Tuning a minibinder against a putative pre-16S rRNA nuclease

The target is a putative pre-16S rRNA nuclease from the Parcubacteria group, or possibly one domain of it: MRVLGIDYGTKRIGVAIGDSEAKVAVPLATLEMKNVKLKMQNVVSEIVRIMKEEDIELVVMGQGGKGSMEAKVREFAQRLRKFVPVEIVDEHFTTVQVERAMKGYGKARKGIDKDAAAAALILQGWLDRLAKA

The starting minibinder is: MTKEIIDFMKIVMQKLENQMERIKSSGKPDPKARKLLKILKRLYRRAKKFYKKAKKEEEEEEEEQ

Predicted complex (target, then binder):
Amino acid sequence: MRVLGIDYGTKRIGVAIGDSEAKVAVPLATLEMKNVKLKMQNVVSEIVRIMKEEDIELVVMGQGGKGSMEAKVREFAQRLRKFVPVEIVDEHFTTVQVERAMKGYGKARKGIDKDAAAAALILQGWLDRLAKA
Amino acid sequence: MTKEIIDFMKIVMQKLENQMERIKSSGKPDPKARKLLKILKRLYRRAKKFYKKAKKEEEEEEEEQ
Repeated sequence: MRVLGIDYGTKRIGVAIGDSEAKVAVPLATLEMKNVKLKMQNVVSEIVRIMKEEDIELVVMGQGGKGSMEAKVREFAQRLRKFVPVEIVDEHFTTVQVERAMKGYGKARKGIDKDAAAAALILQGWLDRLAKA
Repeated sequence: MTKEIIDFMKIVMQKLENQMERIKSSGKPDPKARKLLKILKRLYRRAKKFYKKAKKEEEEEEEEQ
């Protein structure tokens, strides 16, 4: 099953792709939010285009930490749910290696697509949970 | 910091290499196995590209110390 990982942000959205048989996630892209009102619809359309190109059957999103970001994540997920199932996951259900990488992601240097890397870490955590089944 | 991400990507690449070898060593692959192999190769290429970019950034930081 082909799966897309999303790390939602108000300025940028990280995108990763994985496969539940391979149980591996990799960074794919970062999408930019240029104009919040118009860009929200355009970003949703871009994600839908990626879903069709990659034969995506499920989207996984991190819950967005605490406060207003969590609410924004839920709102974005509802928009995507019109097209594909969306699971929102707790970012704390990961292996030790994924947890360590997630702690370092915020300190990543310029030149690394850190938003796409964060999406890959979120998706990998979800895939690791499936492996235990 | 960057080390943790690089270490994670090494694990990802190793998993992909192992799965591709398993398919190749199982004899003549059926159409489903060929599709999975193409998916794995694409994922590996993306992981390697990201890994190389992260390694280059780590080397540049060490040179600027």

All the structures and binding outcomes described here come from computation, and none has been measured.

Could you say whether T2->H is a favourable mutation for the starting binder? It is predicted to be neutral. In the binder's first helix, T2 only grazes the target's R109 and I112, and histidine has equally faint contact with the target's A108 and R109. Neither side chain seems to get much purchase on this loop. The starting design remains the template, the best design so far, on which the next candidate is built.

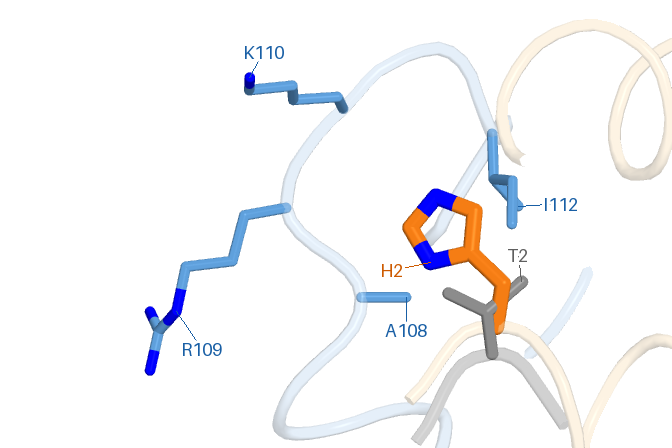
T2->H is shown near the target's A108, R109, K110 and I112, with the old side chain in gray, the new one in orange and target residues in blue. Throughout, dashed lines are the polar contacts of just the one model drawn; a bond that most other predictions lack is treated as absent in the text.

What happens to binding in the F8->M/I39->V/F50->H candidate? It is predicted to go down. In the template, F8 in the first helix rests against the target's A101, L121 and Q124. In the second helix, I39 meets the target's R2 and D19, and F50 covers the target's P27, D113 and A117. The candidate cannot be placed reliably, so its contacts are unknown. Giving up two phenyl rings may weaken hydrophobic packing, but no single mutation can be blamed. The template stays.

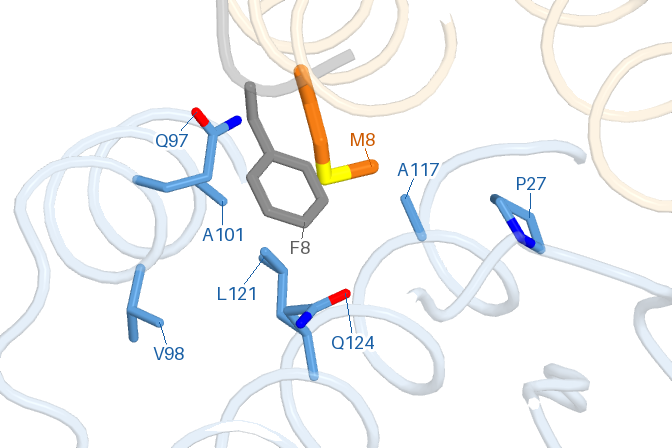
F8->M is shown among target residues including P27, A101, L121 and Q124.

Imagine a binder that differs from the template only by M1->E/K15->W/E61->W. How would its affinity compare? Its predicted affinity is far lower. The binder's M1 brushes the target's G104 and K107, and its E61, late in the second helix, has no lasting partner. K15, in the first helix, lies against the target's V24 and forms a salt bridge with the target's D128. Tryptophan cannot keep that charge pair, which may be part of the cost, but the candidate yields no trustworthy complex in which to check. All three mutations are dropped.

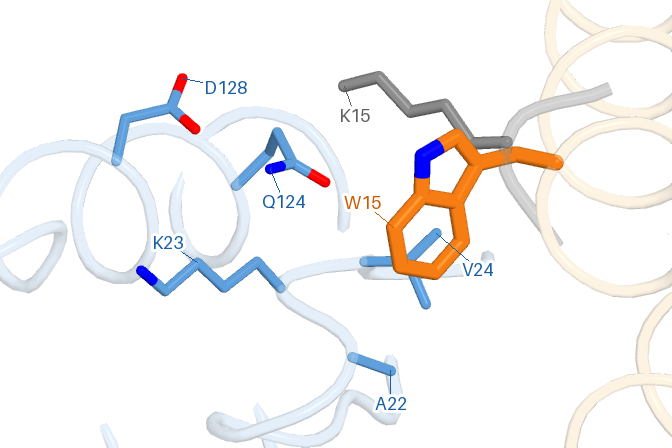
K15->W is shown with the target's A22, K23, V24, Q124 and D128.

Would E4->M/V12->H/F50->L make the binder better? Probably not; the prediction is much worse. In the template's first helix, E4 skims the target's R100 and A101, and V12 sits against the target's V24. The candidate alters both and also removes the binder's F50 ring from the patch around the target's P27. Its position on the target is uncertain, so contacts cannot show how the loss divides among the mutations. The template is kept.

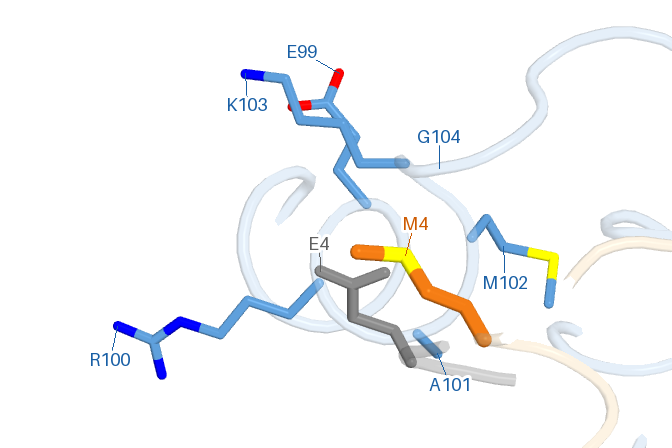
E4->M is shown beside the target stretch from E99 to G104.

Is L43->S/R46->W/E61->Q a favourable change? No, it is computed to be unfavourable. All three sites lie in the binder's second helix. L43 and R46 both lean on the target's V26, and R46 also reaches the target's L28 and pairs with its E54. Serine offers little nonpolar surface and tryptophan has no charge, so lost packing and a lost salt bridge are both plausible causes. No dependable structure emerges to separate them, and the candidate is set aside.

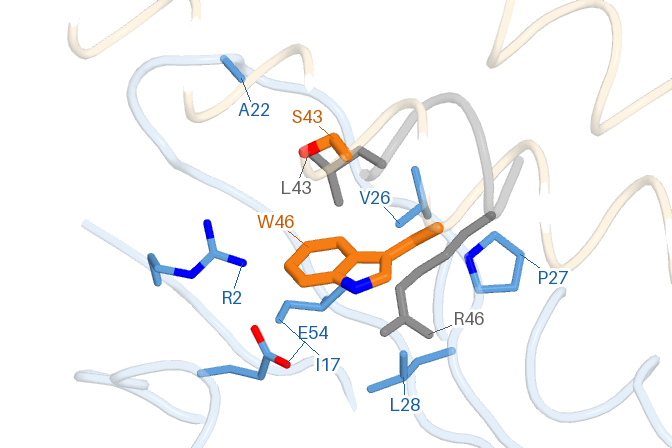
R46->W and L43->S are shown with target residues including I17, V26, L28 and E54.

What does F8->W do to binding? Predicted binding goes up. Phenylalanine at this first-helix site contacts the target's A101, L121 and Q124, whereas tryptophan settles against the target's A120 and L121. The broader indole ring probably covers this nonpolar helical surface more fully, with the small alanine leaving room for it. This candidate becomes the template.

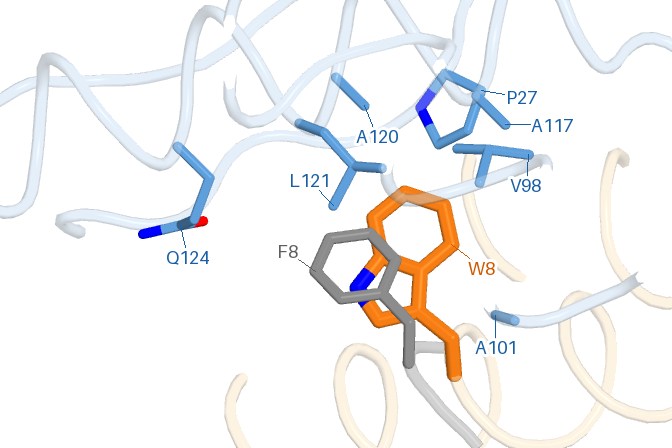
F8->W is shown with target residues including A101, A120, L121 and Q124.

Suppose the only difference from the new template is L16->K. How would affinity compare? It is expected to be lower. L16, in the first helix, rests on the target's V24, while lysine finds no stable contact and the binder shifts. The binder's K35 gains a salt bridge with the target's E21, and its F50 reaches the target's L28 and A29. However, the binder's M9 leaves the target's P27, and its Q19 loses both packing and a backbone hydrogen bond to the target's A22. Leucine seems to help hold this helix in place, and it is retained.

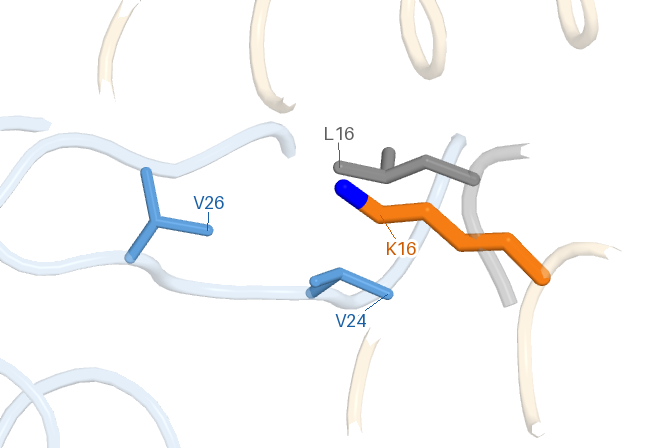
L16->K is shown beside the target's V24 and V26.

Would F50->L on its own improve the binder? Probably not; it looks worse in the prediction. From the second helix, phenylalanine spans the target's P27, D113 and A117, but leucine keeps only P27. Being hydrophobic is apparently not enough here, since it takes the ring to link the target's strand to the residues across from it. F50 stays.

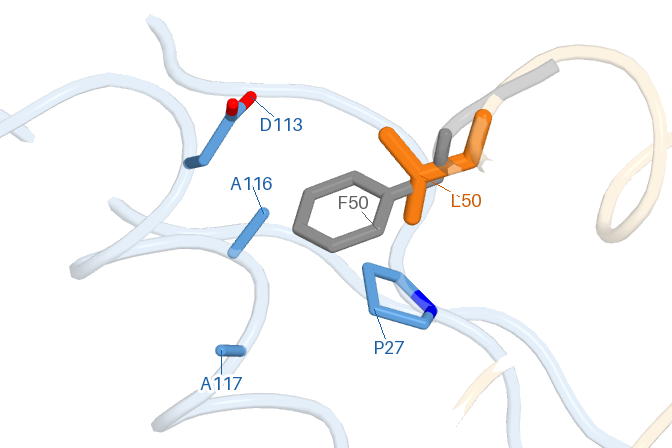
F50->L is shown with the target's P27, D113, A116 and A117.

Would you call R46->Y favourable for binding the target? Yes, it is predicted to be favourable. Arginine in the second helix lies along the target's V26 and L28 and makes a salt bridge with its E54. Tyrosine instead fits against the target's I17, L28 and E54, and hydrogen bonds to that glutamate. A ring tipped with a hydroxyl seems well suited to a nonpolar patch with an acidic edge. Elsewhere, the binder's I5, R42 and E57 gain packing against the target's I112, E54 and G111, respectively. Y46 joins the template.

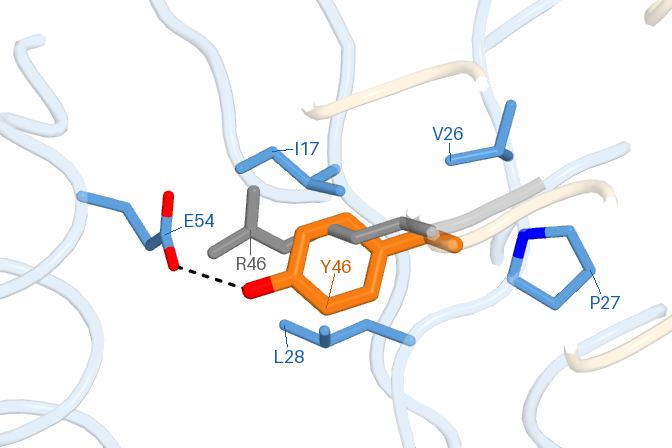
R46->Y is shown with the target's I17, V26, P27, L28 and E54.

What happens to binding with I39->M? It is expected to stay put. Both side chains reach from the second helix to the target's R2 and D19. Exchanging one nonpolar group for another presumably offers these charged residues nothing new. The template keeps I39.

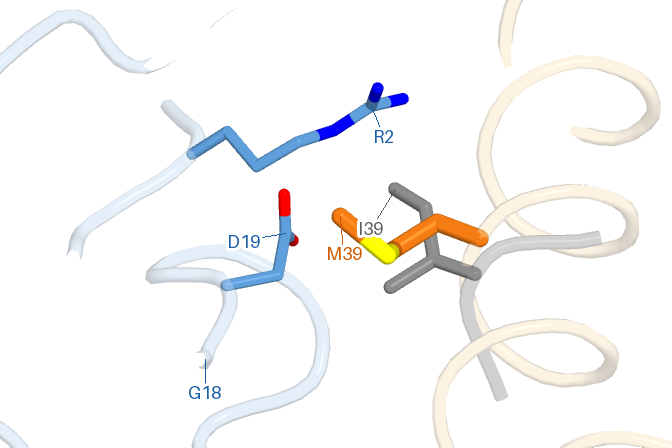
I39->M is shown beside the target's R2, G18 and D19.

Picture the template with only F50->V changed. Where would its affinity stand? The modelled affinity is lower. The binder's F50 now touches the target's P27, I112, D113 and A117, and valine reaches only P27. The binder's T2 and E57 also lose their hold on the target's I112. As with leucine, a smaller aliphatic side chain seems unable to span the site, and valine is also less at home in a helix. The mutation is discarded.

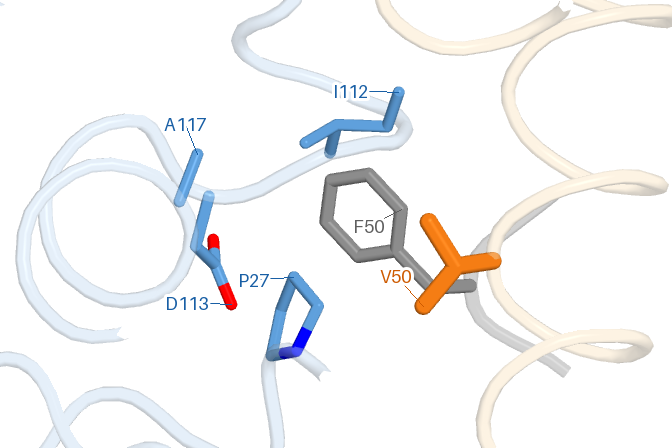
F50->V is shown with the target's P27, I112, D113 and A117.

Would M1->S make the binder better? Probably yes, according to the prediction. At the binder's N-terminus, methionine makes only glancing contact with the target's G104, K107 and A108. With serine, a hydrogen bond forms between the binder's backbone and that of the target's G104, so the smaller side chain may simply let the main chains approach. The binder's L36 also gains contact with the target's A22, while its T2 and E57 lose packing on the target's I112 and G111, respectively. S1 is carried forward.

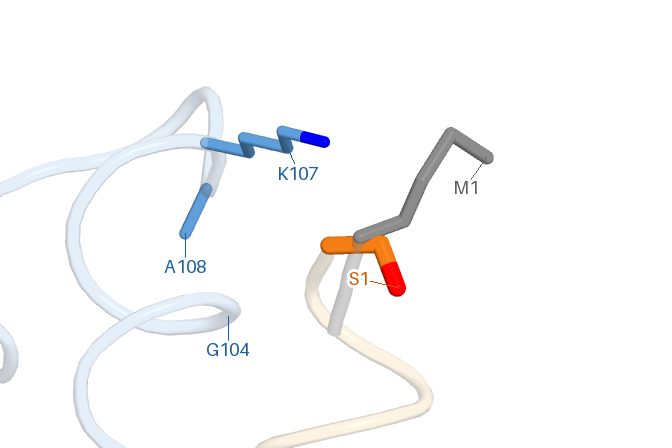
M1->S is shown near the target's G104, K107 and A108.

Could you say whether T2->I/V12->Q/I39->T is a favourable change? Yes, it is computed to be favourable. The binder's T2 hardly reaches the target's A108, whereas isoleucine rests on the target's Y105. The binder's V12 by now only skims the target's V24, A25 and V26. Glutamine lies against that V24 and hydrogen bonds to both the target's A25 backbone and its Q124, linking a strand to a helix. At binder position 39, threonine keeps the contact with the target's D19 and adds a hydrogen bond to its R2.

Elsewhere, the binder's S1 gains a backbone hydrogen bond with the target's K103, and its I5 gains the target's M102 and A117, although its W8 loses packing on the target's P27 and A117. Better polar pairing may explain the gain, but none of the mutations is tried alone, so the credit belongs to the set. All three enter the template.

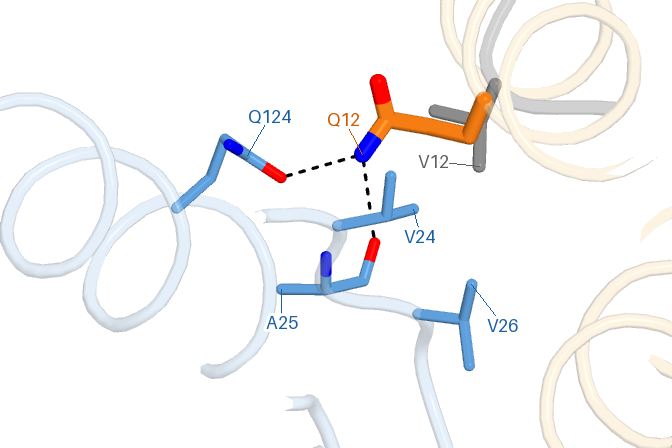
V12->Q is shown with the target's V24, A25, V26 and Q124.

What becomes of binding in the P31->R candidate? It is predicted to stay about level. Position 31 lies early in the binder's second helix, where neither residue keeps a target partner. Contacts lapse between the binder's I5 and the target's M102, and between the binder's E64 and the target's R109, at no evident cost. The template is unchanged.

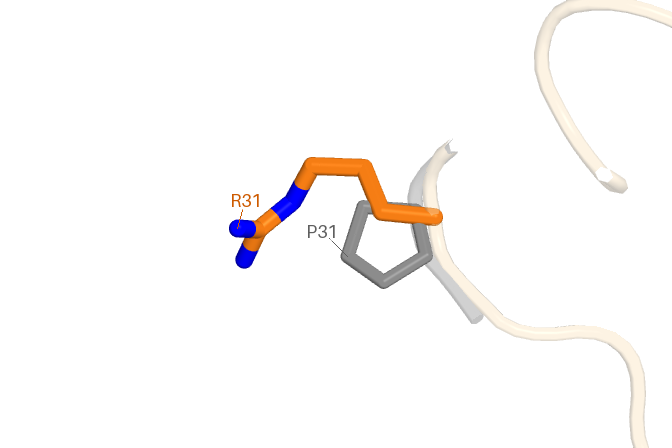
P31->R is shown with no target residue near enough to draw.

Imagine the template carrying just K35->R. How would its affinity compare? The computed affinity is comparable. This second-helix swap preserves the positive charge, and neither side chain engages the target steadily. The salt bridge from the binder's E64 to the target's R109 disappears again, which suggests that it contributes little. K35 is kept.

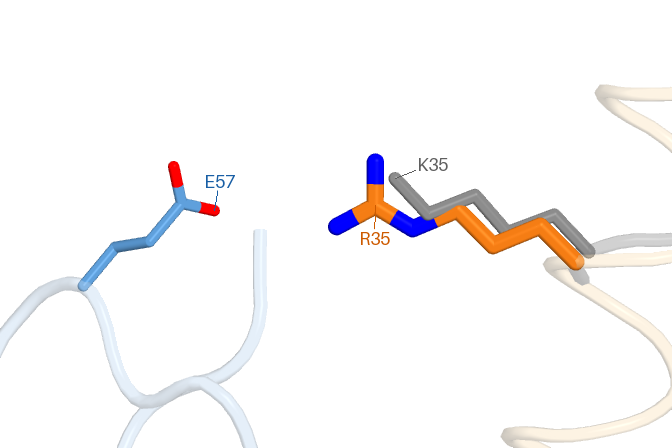
K35->R is shown with the target's E57.

Would K32->R improve the binder? Probably not; predicted binding looks unchanged. Lysine at this second-helix site has no regular partner, while arginine forms a salt bridge with E21 in a target loop. Charge pairs at an interface's rim compete with water, which may be why this one brings no clear benefit. The template stays as it is.

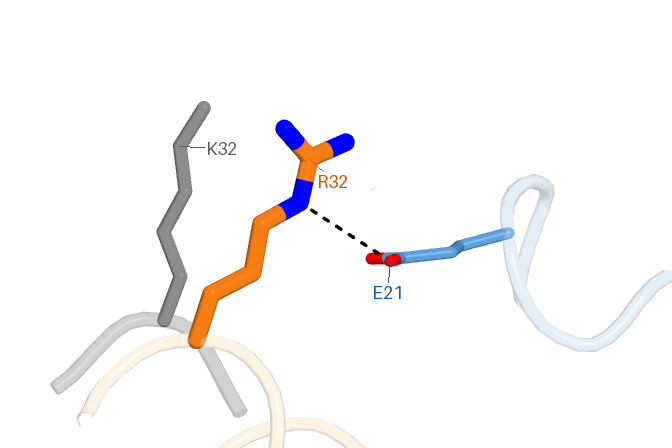
K32->R is shown beside the target's E21.

Is R22->E favourable for binding? It is predicted to be neither favourable nor harmful. The charge reverses at a first-helix position where neither residue holds on to the target, which probably explains the tolerance. The binder's I2 loses its packing on the target's Y105 with no clear penalty. The mutation is not adopted.

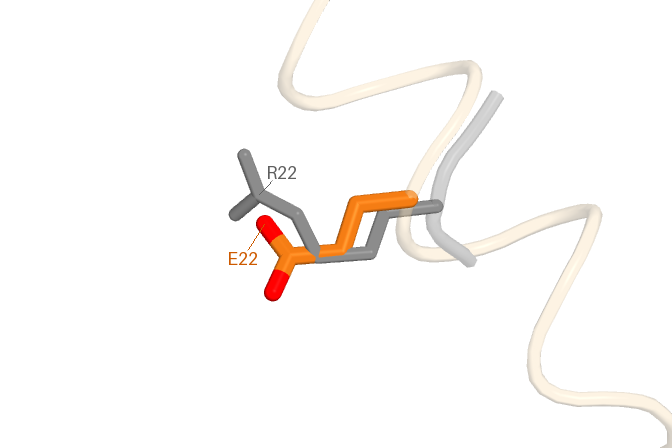
R22->E is shown with no target residue within drawing range.

The best design overall carries M1->S/T2->I/F8->W/V12->Q/I39->T/R46->Y. It is predicted to bind far better than the starting design, and its interface is modelled with confidence.

Its sequence is: SIKEIIDWMKIQMQKLENQMERIKSSGKPDPKARKLLKTLKRLYRYAKKFYKKAKKEEEEEEEEQ

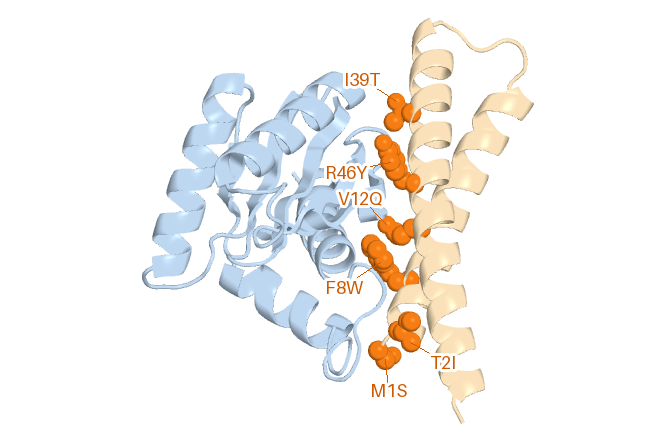
The whole final complex is shown with the target in pale blue, the binder in pale orange and the side chains that differ from the start as orange spheres.

For this target, the predictions favour a binder anchored by aromatic side chains. Tryptophan at binder position 8 lies on the target's A120, L121 and Q124. Tyrosine at 46 covers the target's I17 and L28 while hydrogen bonding to its E54, and phenylalanine at 50 reaches from the target's P27 to its I112 and D113. Alongside these, the binder's nonpolar M9, L16, L43 and A47 line the target strand that bears V24, V26 and P27.

Around that core, the predictions favour well-placed hydrogen bonds. Serine at binder position 1 pairs its backbone with the target's K103, and the binder's Q19 meets the backbone of the target's A22. Glutamine at 12 and threonine at 39 find polar partners too, though their benefit is seen only jointly with isoleucine at 2.

The predictions argue against a smaller aliphatic residue at binder position 50 or a lysine in place of the binder's L16. Mutations at its K15 and L43 deserve caution, although they fare badly only in combinations. The swaps tried at the peripheral binder positions 22, 31, 32 and 35 offer little expected gain, even when one adds a salt bridge.